A binder for this site on a Corynebacterium DUF6457 domain-containing protein has a mixed surface to cover. The target's helices present leucines, isoleucines and aromatic rings, with charged and polar groups close by. The problem is to bury the greasy parts without crowding them or leaving polar groups short of partners.

Target sequence: MAREESLQSTHAWLAALAEEFGISPALVRELVGDILKLTADVAHNGPSRPAAPTTAFLVGLAAGQADLPQDETAQAEKVRALIARTGELLKRYDTGGADEQD

Starting minibinder: SLSEKELLERILKVAYMVYPEPDPYYDDEPAALAAFLAGLLNGKNPKKALEMFLEFLEKELKKYEAAKAAAAN

Computed backbone of the complex, before any changes:
């Protein structure tokens, strides 16, 4: 119950931030879900626990520094690509370090 | 004010204090979310992004220290 209310407050806060910065609230919600899944994977299989929130920060920063297109779908694709690339790096790390990429 | 490098060093230090043991499932959603948004919304001002993330971690450290003190009693 308190957790559900916390998530609702988080979503309301994210919607307000999205409006302030001109980003679709629906897009923000989807990207938040994707980043939370990534950070859980990092916490499970990554080098250390602090790496999870730090990875989330760096992915966000990379996305925020990019000259993202005005089209929200293209915007989401670029952010998701960054998230996917980070997930792939994690898989190589988790399997014993640097497996050579084919 | 601190440089970007000093902010990063402080962030890593505080993060190790708050999250010293792996716990993949639970109290990290607010941290990951705050971290992601700090970077995303302030990408053109990375120093501000780092400052926001550090501020969040400092608050989490205080919560962690308070919980640790309560458990010791």
């Amino acid at each position: 119950m308190a957790r559900e209310e916390s998530l609702q407050s988080t979503h309301a806060w994210l919607a307000a931030l999205a409006e302030e910065f001109g980003i679709s609230p629906a897009l923000v919600r989807e990207l938040v879900g994707d980043i939370l899944k990534l950070t859980a994977d990092v916490a499970h299989n990554g080098p250390s626990r602090p790496a999870a929130p730090t990875t989330a920060f760096l992915v966000g920063l990379a996305a925020g520094q990019a000259d993202l297109p005005q089209d929200e779908t293209a915007q989401a694709e670029k952010v998701r690509a960054l998230i996917a690339r980070t997930g792939e790096l994690l898989k190589r790390y988790d399997t014993g370090g640097a497996d050579e990429q084919d | 004010s601190l440089s970007e490098k000093e902010l990063l060093e402080r962030i890593l230090k505080v993060a190790y204090m708050v999250y010293p043991e792996p716990d993949p499932y639970y109290d990290d959603e607010p941290a990951a979310l705050a971290a992601f948004l700090a970077g995303l919304l302030n990408g053109k001002n990375p120093k501000k992004a780092l400052e926001m993330f550090l501020e969040f971690l400092e608050k989490e450290l205080k919560k962690y220290e308070a919980a640790k003190a309560a458990a010791a009693n």

The binder's second helix makes most of the starting contacts, while its first and third helices lie against the target between Pro50 and Phe57. All structures and binding effects here, however plausible, are computed and have not been measured. Mutations always refer to the binder.

## Variant 1: positions 28 and 39

As a result of Asp28 to Tyr and Gly39 to Leu, predicted affinity is lost. In the second helix, Asp28 forms a salt bridge with target Arg49, and Gly39 sits close to target Gly60 and Leu61. Leucine may not fit that gap, but the variant has no reliable pose, and either mutation could be responsible.

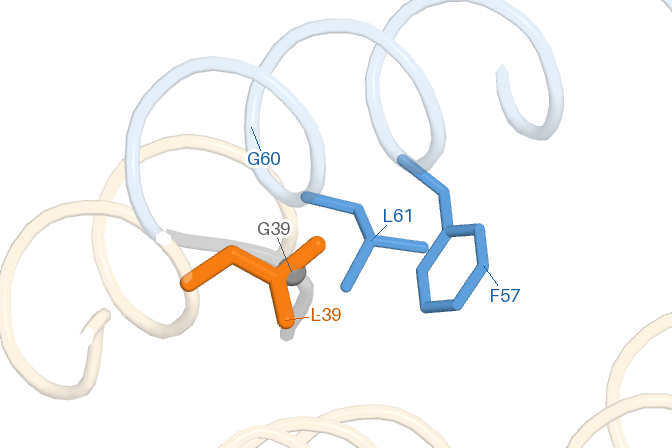
Gly39 to Leu beside target Phe57, Gly60 and Leu61, with the old residue gray, the new one orange and the target's residues blue. Here and below, any dashes link polar atoms that lie close in one sampled model; the text follows the consensus of the predictions, so the two can differ.

## Variant 2: positions 28 and 35

With Asp28 to Ile and Ala35 to Gly, affinity is estimated to be far higher than the start's. Ile28 trades the salt bridge for nonpolar contact with target Thr39. Gly35 gives up alanine's packing against target Pro53 and Phe57, while binder Ala31 now meets that proline. The helix may be settling more snugly, though the two effects cannot be separated. Both mutations carry forward.

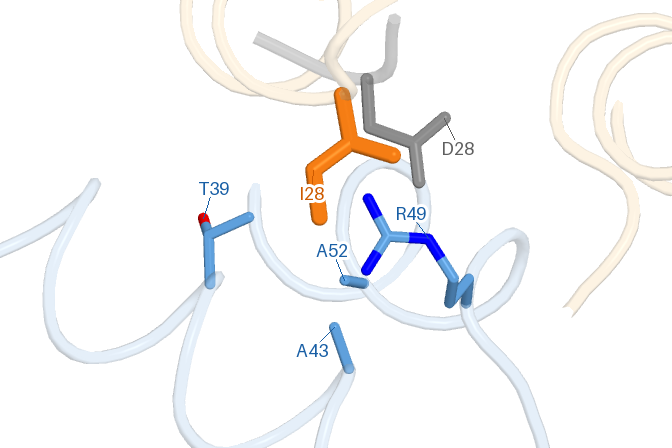
Asp28 to Ile among target Thr39, Ala43, Arg49 and Ala52.

## Variant 3: positions 49 and 50

Changing Ala49 to Phe and Leu50 to Met, in the third helix, is predicted to weaken binding sharply. Both original residues rest against target Phe57. No dependable pose emerges, but a ring replacing a methyl group could plausibly overcrowd this patch.

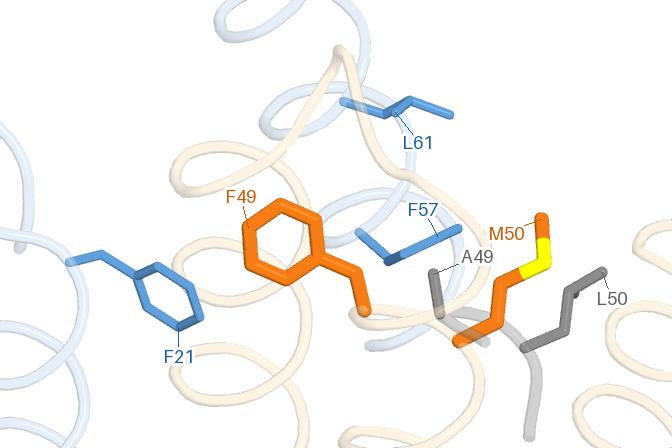
Ala49 to Phe and Leu50 to Met near target Phe21, Phe57 and Leu61.

## Variant 4: positions 39 and 43

With Gly39 to Lys and Gly43 to Leu in place, the binder is expected to fall far short of the best design so far. Both glycines, one helical and one in the following loop, graze target Leu61 and Gly64. Larger side chains may obstruct this close approach or strain the loop, although the pose is too uncertain to tell.

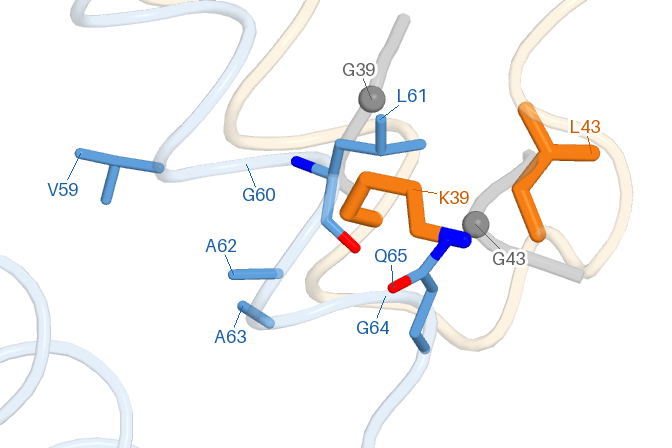
Gly39 to Lys and Gly43 to Leu, laid onto the earlier design's pose beside target Val59 through Gln65.

## Variant 5: positions 8 and 53

Leu8 to Val with Phe53 to His is predicted to leave the binder about as able to bind, and neither is kept. Position 8 loses only a marginal contact. His53 preserves phenylalanine's contacts with target Pro53, Thr54 and Phe57 and adds a hydrogen bond to the threonine, suggesting that either flat ring can serve.

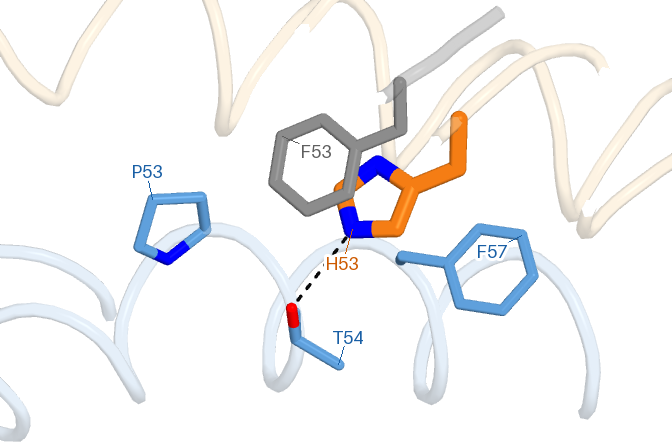
Phe53 to His against target Pro53, Thr54 and Phe57.

## Variant 6: positions 38 and 41

Ala38 to Ile with Leu41 to Gly is favorable for modelled binding. Ala38 had packed against target Phe57, and Leu41 against target Leu17 and Phe21, yet their replacements make only glancing contacts. Elsewhere, binder Tyr16 gains a hydrogen bond to target Ser48, and binder Pro30 meets target Thr10. The benefit may therefore come from a shift in how the binder sits. Both mutations are kept.

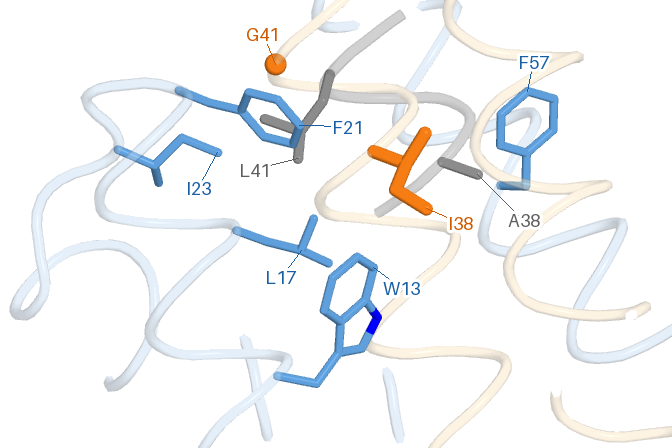
Leu41 to Gly and Ala38 to Ile near target Trp13, Leu17, Phe21, Ile23 and Phe57.

## Variant 7: positions 26 and 34

Tyr26 to Met and Ala34 to Thr bring a gain in predicted affinity. In the loop, Tyr26 had no stable partner, whereas Met26 makes a backbone hydrogen bond to target Arg49. Where Ala34 only brushed the target, Thr34 packs against its Trp13 and Leu17 and hydrogen bonds to the tryptophan. Threonine's methyl and hydroxyl seem suited to this partly polar spot. The pair carries forward.

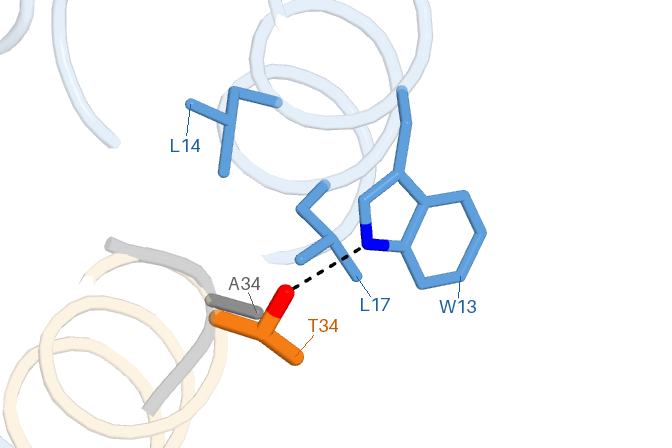
Ala34 to Thr beside target Trp13, Leu14 and Leu17.

## Variant 8: positions 33 and 52

The Leu33 to Asp, Met52 to Gln variant has lower estimated affinity than the best design so far. Leu33 nestles among target Leu14, Val32, Ile35 and Leu36, and aspartate retains only the first. Gln52 loosens methionine's contact with target Phe21. Both mutations put polar groups against greasy surfaces, where shedding water is probably costly.

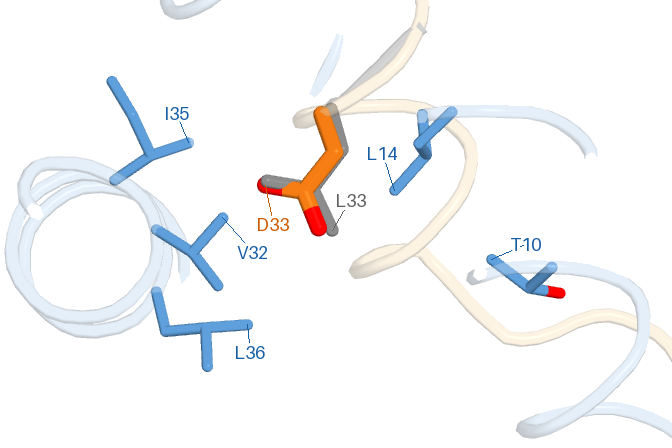
Leu33 to Asp among target Thr10, Leu14, Val32, Ile35 and Leu36.

## Variant 9: positions 28 and 40

Two second-helix mutations, Ile28 to Arg and Leu40 to Phe, weaken computed binding. Arg28 loses contact with target Thr39 and brings its positive charge near target Arg49. Phe40 keeps leucine's contacts and also reaches target Leu27, Gly64 and Leu68. Repulsion may outweigh the added packing, or the ring may itself fit poorly.

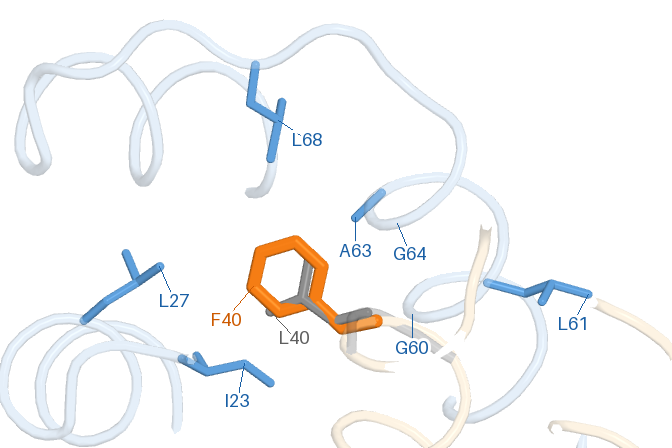
Leu40 to Phe near target Ile23, Leu27, Gly60, Ala63, Gly64 and Leu68.

## Variant 10: positions 35 and 46

With Gly35 to Leu and Pro46 to Gln, the binder is predicted to roughly match the best design so far, which stays unchanged. Both positions previously made faint contacts. Leu35 now lies against target Pro53 and Phe57, and Gln46 meets target Leu61 and hydrogen bonds to target Gln65. However, binder Ala31 and Phe53 lose their hold on target Pro53, perhaps cancelling those gains.

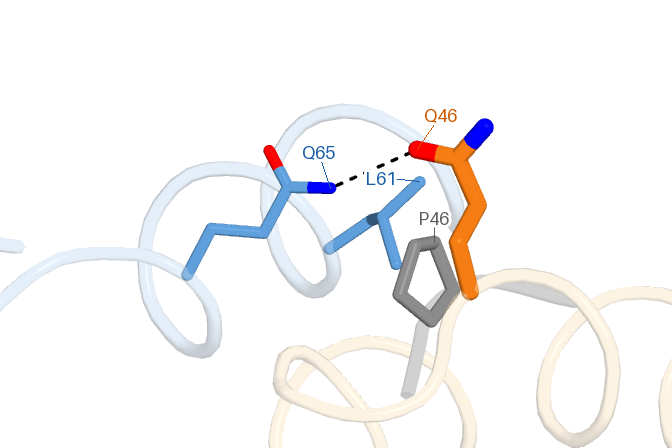
Pro46 to Gln beside target Leu61 and Gln65.

## Variant 11: positions 33 and 35

Leu33 to Tyr with Gly35 to Ala is expected to leave the binder less able to bind. Tyr33 loses target Leu36 but reaches target Leu31 and hydrogen bonds to the backbone of target Val28 and Val32. Ala35 presses on target Phe57. Meanwhile, binder Ile28 and Ala31 part from target Thr39 and Pro53, respectively, so the new contacts may come at their neighbors' expense.

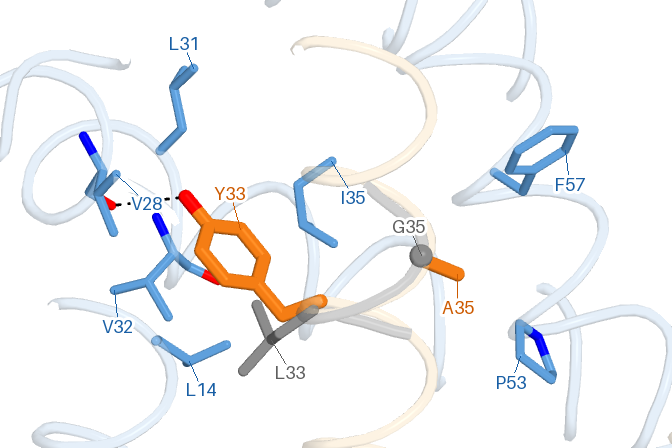
Leu33 to Tyr and Gly35 to Ala with target Val28, Leu31, Val32, Pro53 and Phe57.

## Variant 12: positions 15 and 23

Ala15 to Lys with Asp23 to Tyr is unfavorable for predicted binding. Ala15, in the first helix, skims target Pro50 and Thr54, while Asp23, in the loop, skims target Arg49. Neither replacement finds a lasting partner. Binder Tyr16 also loses its contacts with target Ser48 and Pro50, suggesting an indirect cost.

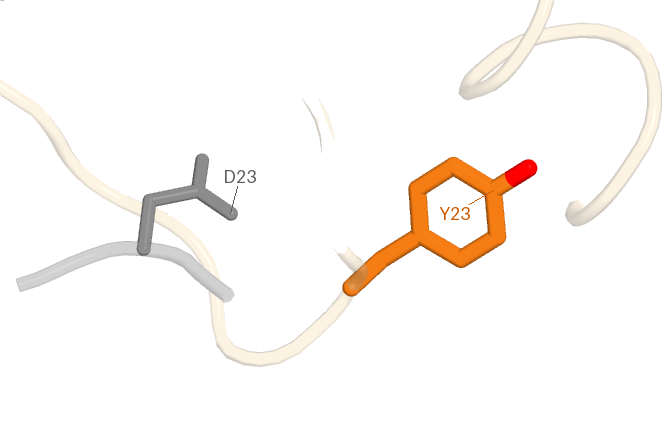
Asp23 to Tyr, with the old binder laid onto the new pose and no target residue close enough to draw.

## Variant 13: positions 19 and 38

As a result of Tyr19 to Asp and Ile38 to Met, modelled affinity drops. Asp19 keeps the loop's contact with target Pro50 and adds a salt bridge to target Arg49. Met38 touches target Phe21, as isoleucine does. These contacts do not explain the decline.

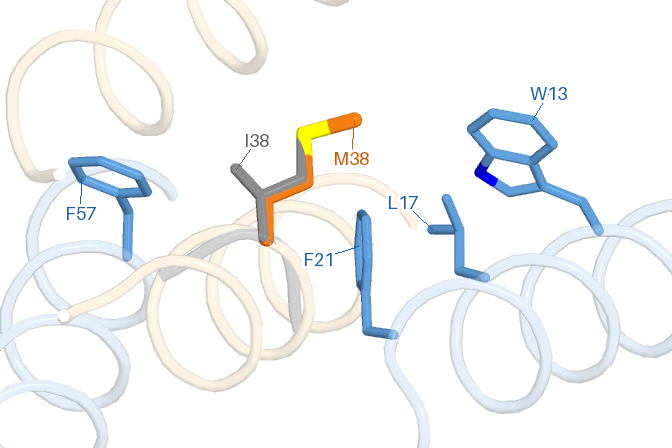
Ile38 to Met near target Trp13, Leu17, Phe21 and Phe57.

## Variant 14: positions 31 and 33

For Ala31 to Leu with Leu33 to Ile, estimated affinity is far below that of the best design so far. Position 31 still meets target Pro53, and position 33 keeps its hydrophobic partners. Nearby, however, binder Phe36 loses target Leu31, and binder Leu37 loses target Leu14. Added bulk and altered branching may displace the helix, though the contacts hardly account for so large a drop.

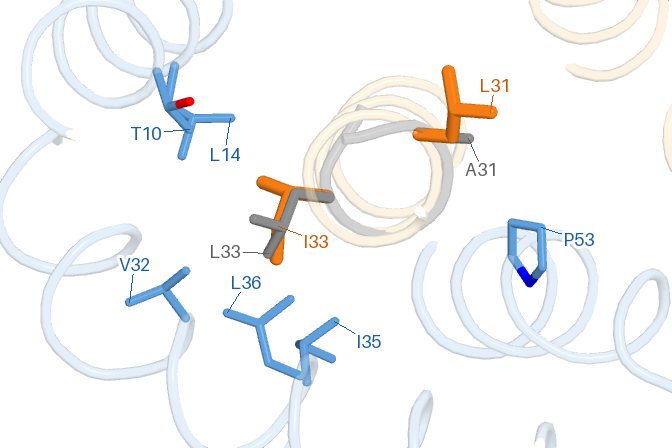
Leu33 to Ile and Ala31 to Leu with target Leu14, Val32, Ile35, Leu36 and Pro53.

## Variant 15: positions 12 and 23

Changing Leu12 to Ser and Asp23 to Glu leaves predicted binding essentially as is, and neither is adopted. Ser12 gives up leucine's packing against target Thr54, and Glu23 loses a faint contact with target Arg49. Both interactions appear dispensable.

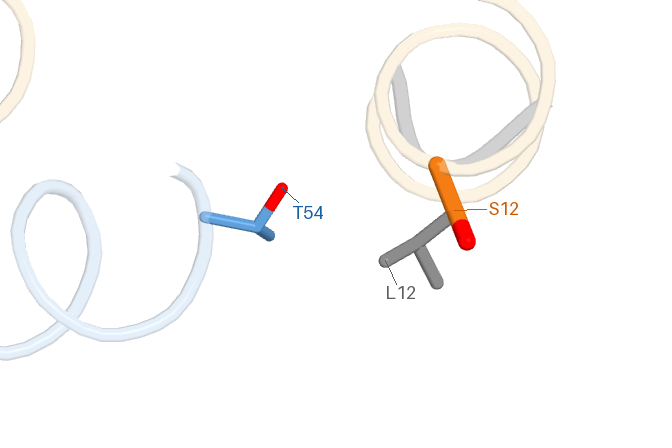
Leu12 to Ser beside target Thr54.

## Variant 16: positions 34 and 35

With Thr34 to Ala and Gly35 to Ala in place, the binder is predicted to underperform the best design so far. Ala34 cannot hydrogen bond to target Trp13 and only grazes target Leu17. Ala35 gains packing against target Phe57, but binder Ala31 loses target Pro53. Since position 35 accepted leucine in another pairing, losing threonine is the likelier cause, though it is not isolated.

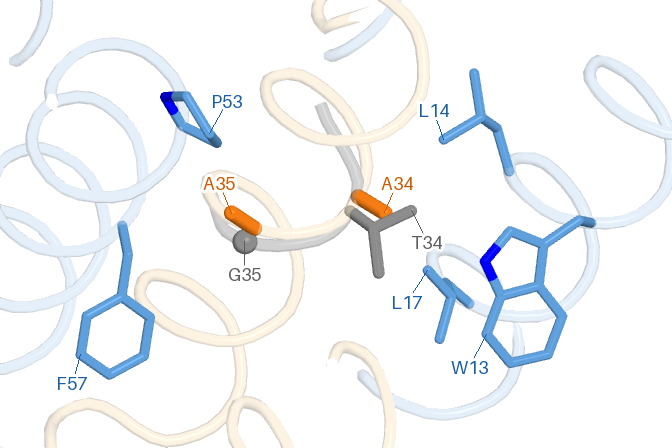
Thr34 to Ala and Gly35 to Ala with target Trp13, Leu14, Leu17, Pro53 and Phe57.

## Variant 17: positions 34 and 40

Thr34 to Leu with Leu40 to Ser is expected to make this a weaker binder. Leu34 loses the hydrogen bond to target Trp13 and, despite its size, makes little contact. Ser40 retains the backbone hydrogen bond with target Gly60 but no longer covers target Ile23 and Ala63. Either loss could contribute.

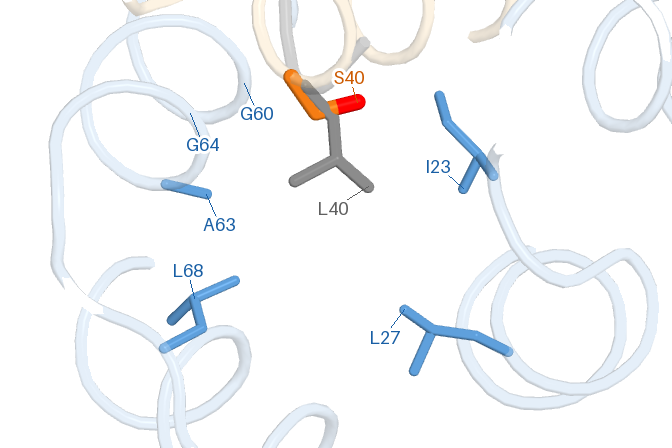
Leu40 to Ser near target Ile23, Leu27, Gly60 and Ala63.

## Variant 18: positions 11 and 29

Ile11 to Trp with Glu29 to Leu is strongly unfavorable for computed binding. Where Ile11 scarcely reached the target, tryptophan lies against its Pro53 and Thr54. Leu29 keeps glutamate's contact with target Leu36 and adds target Thr39. Binder Leu12 and Tyr19 lose contacts, hinting that the large ring disturbs the first helix, but the size of the penalty is unexplained.

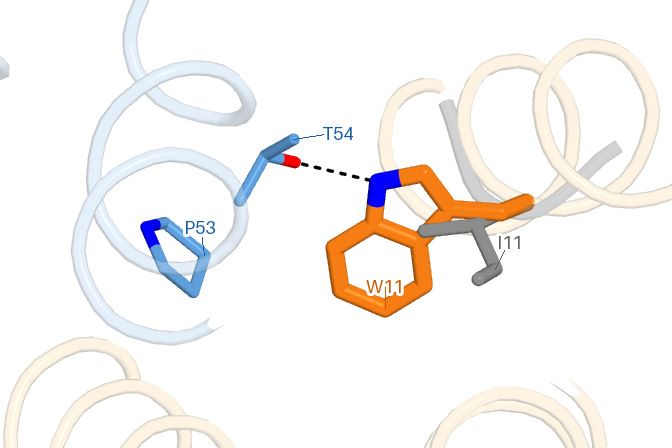
Ile11 to Trp against target Pro53 and Thr54.

## What the target wants

The best design overall is variant 7, predicted to bind far better than the start, with a confidently modelled interface. It carries Tyr26 to Met, Asp28 to Ile, Ala34 to Thr, Ala35 to Gly, Ala38 to Ile and Leu41 to Gly.

Final sequence: SLSEKELLERILKVAYMVYPEPDPYMDIEPAALTGFLIGLGNGKNPKKALEMFLEFLEKELKKYEAAKAAAAN

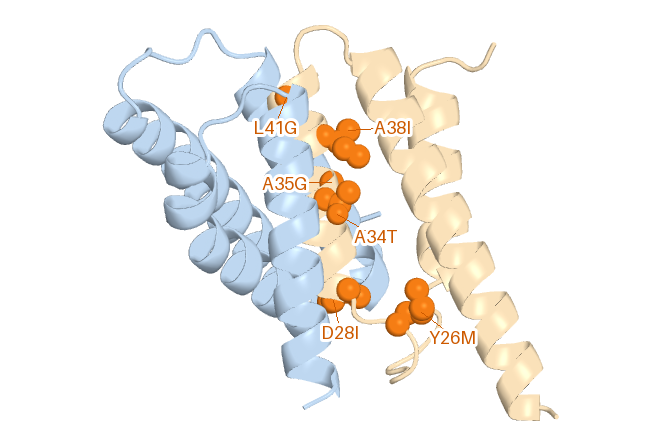
The final complex, with the target pale blue, the binder pale orange and side chains that differ from the start as orange spheres.

The predictions favor a largely hydrophobic second helix, though paired mutations make each preference tentative. On the binder, that means isoleucine at 28 against target Thr39, leucine at 33 among the target's aliphatic side chains, threonine at 34 beside target Trp13, and leucine at 40 over target Ile23 and Ala63. Binder Phe36 and Leu37, never varied, complete this face, and Ile38 is favored together with Gly41. On the flanks, the models favor a flat ring at binder position 53 against target Phe57, and hydrogen bonds from binder Tyr16 and Met26 to target Ser48 and Arg49.

They also favor keeping binder positions 31, 39, 43 and 49 small, while glycine at 35 seems useful but not essential. They argue against positive charge at 28, a bulky ring at 11, and a charged, aromatic or differently branched residue at 33. Extra contacts alone do not reliably raise predicted affinity, so avoid additions that unseat the packing already in place.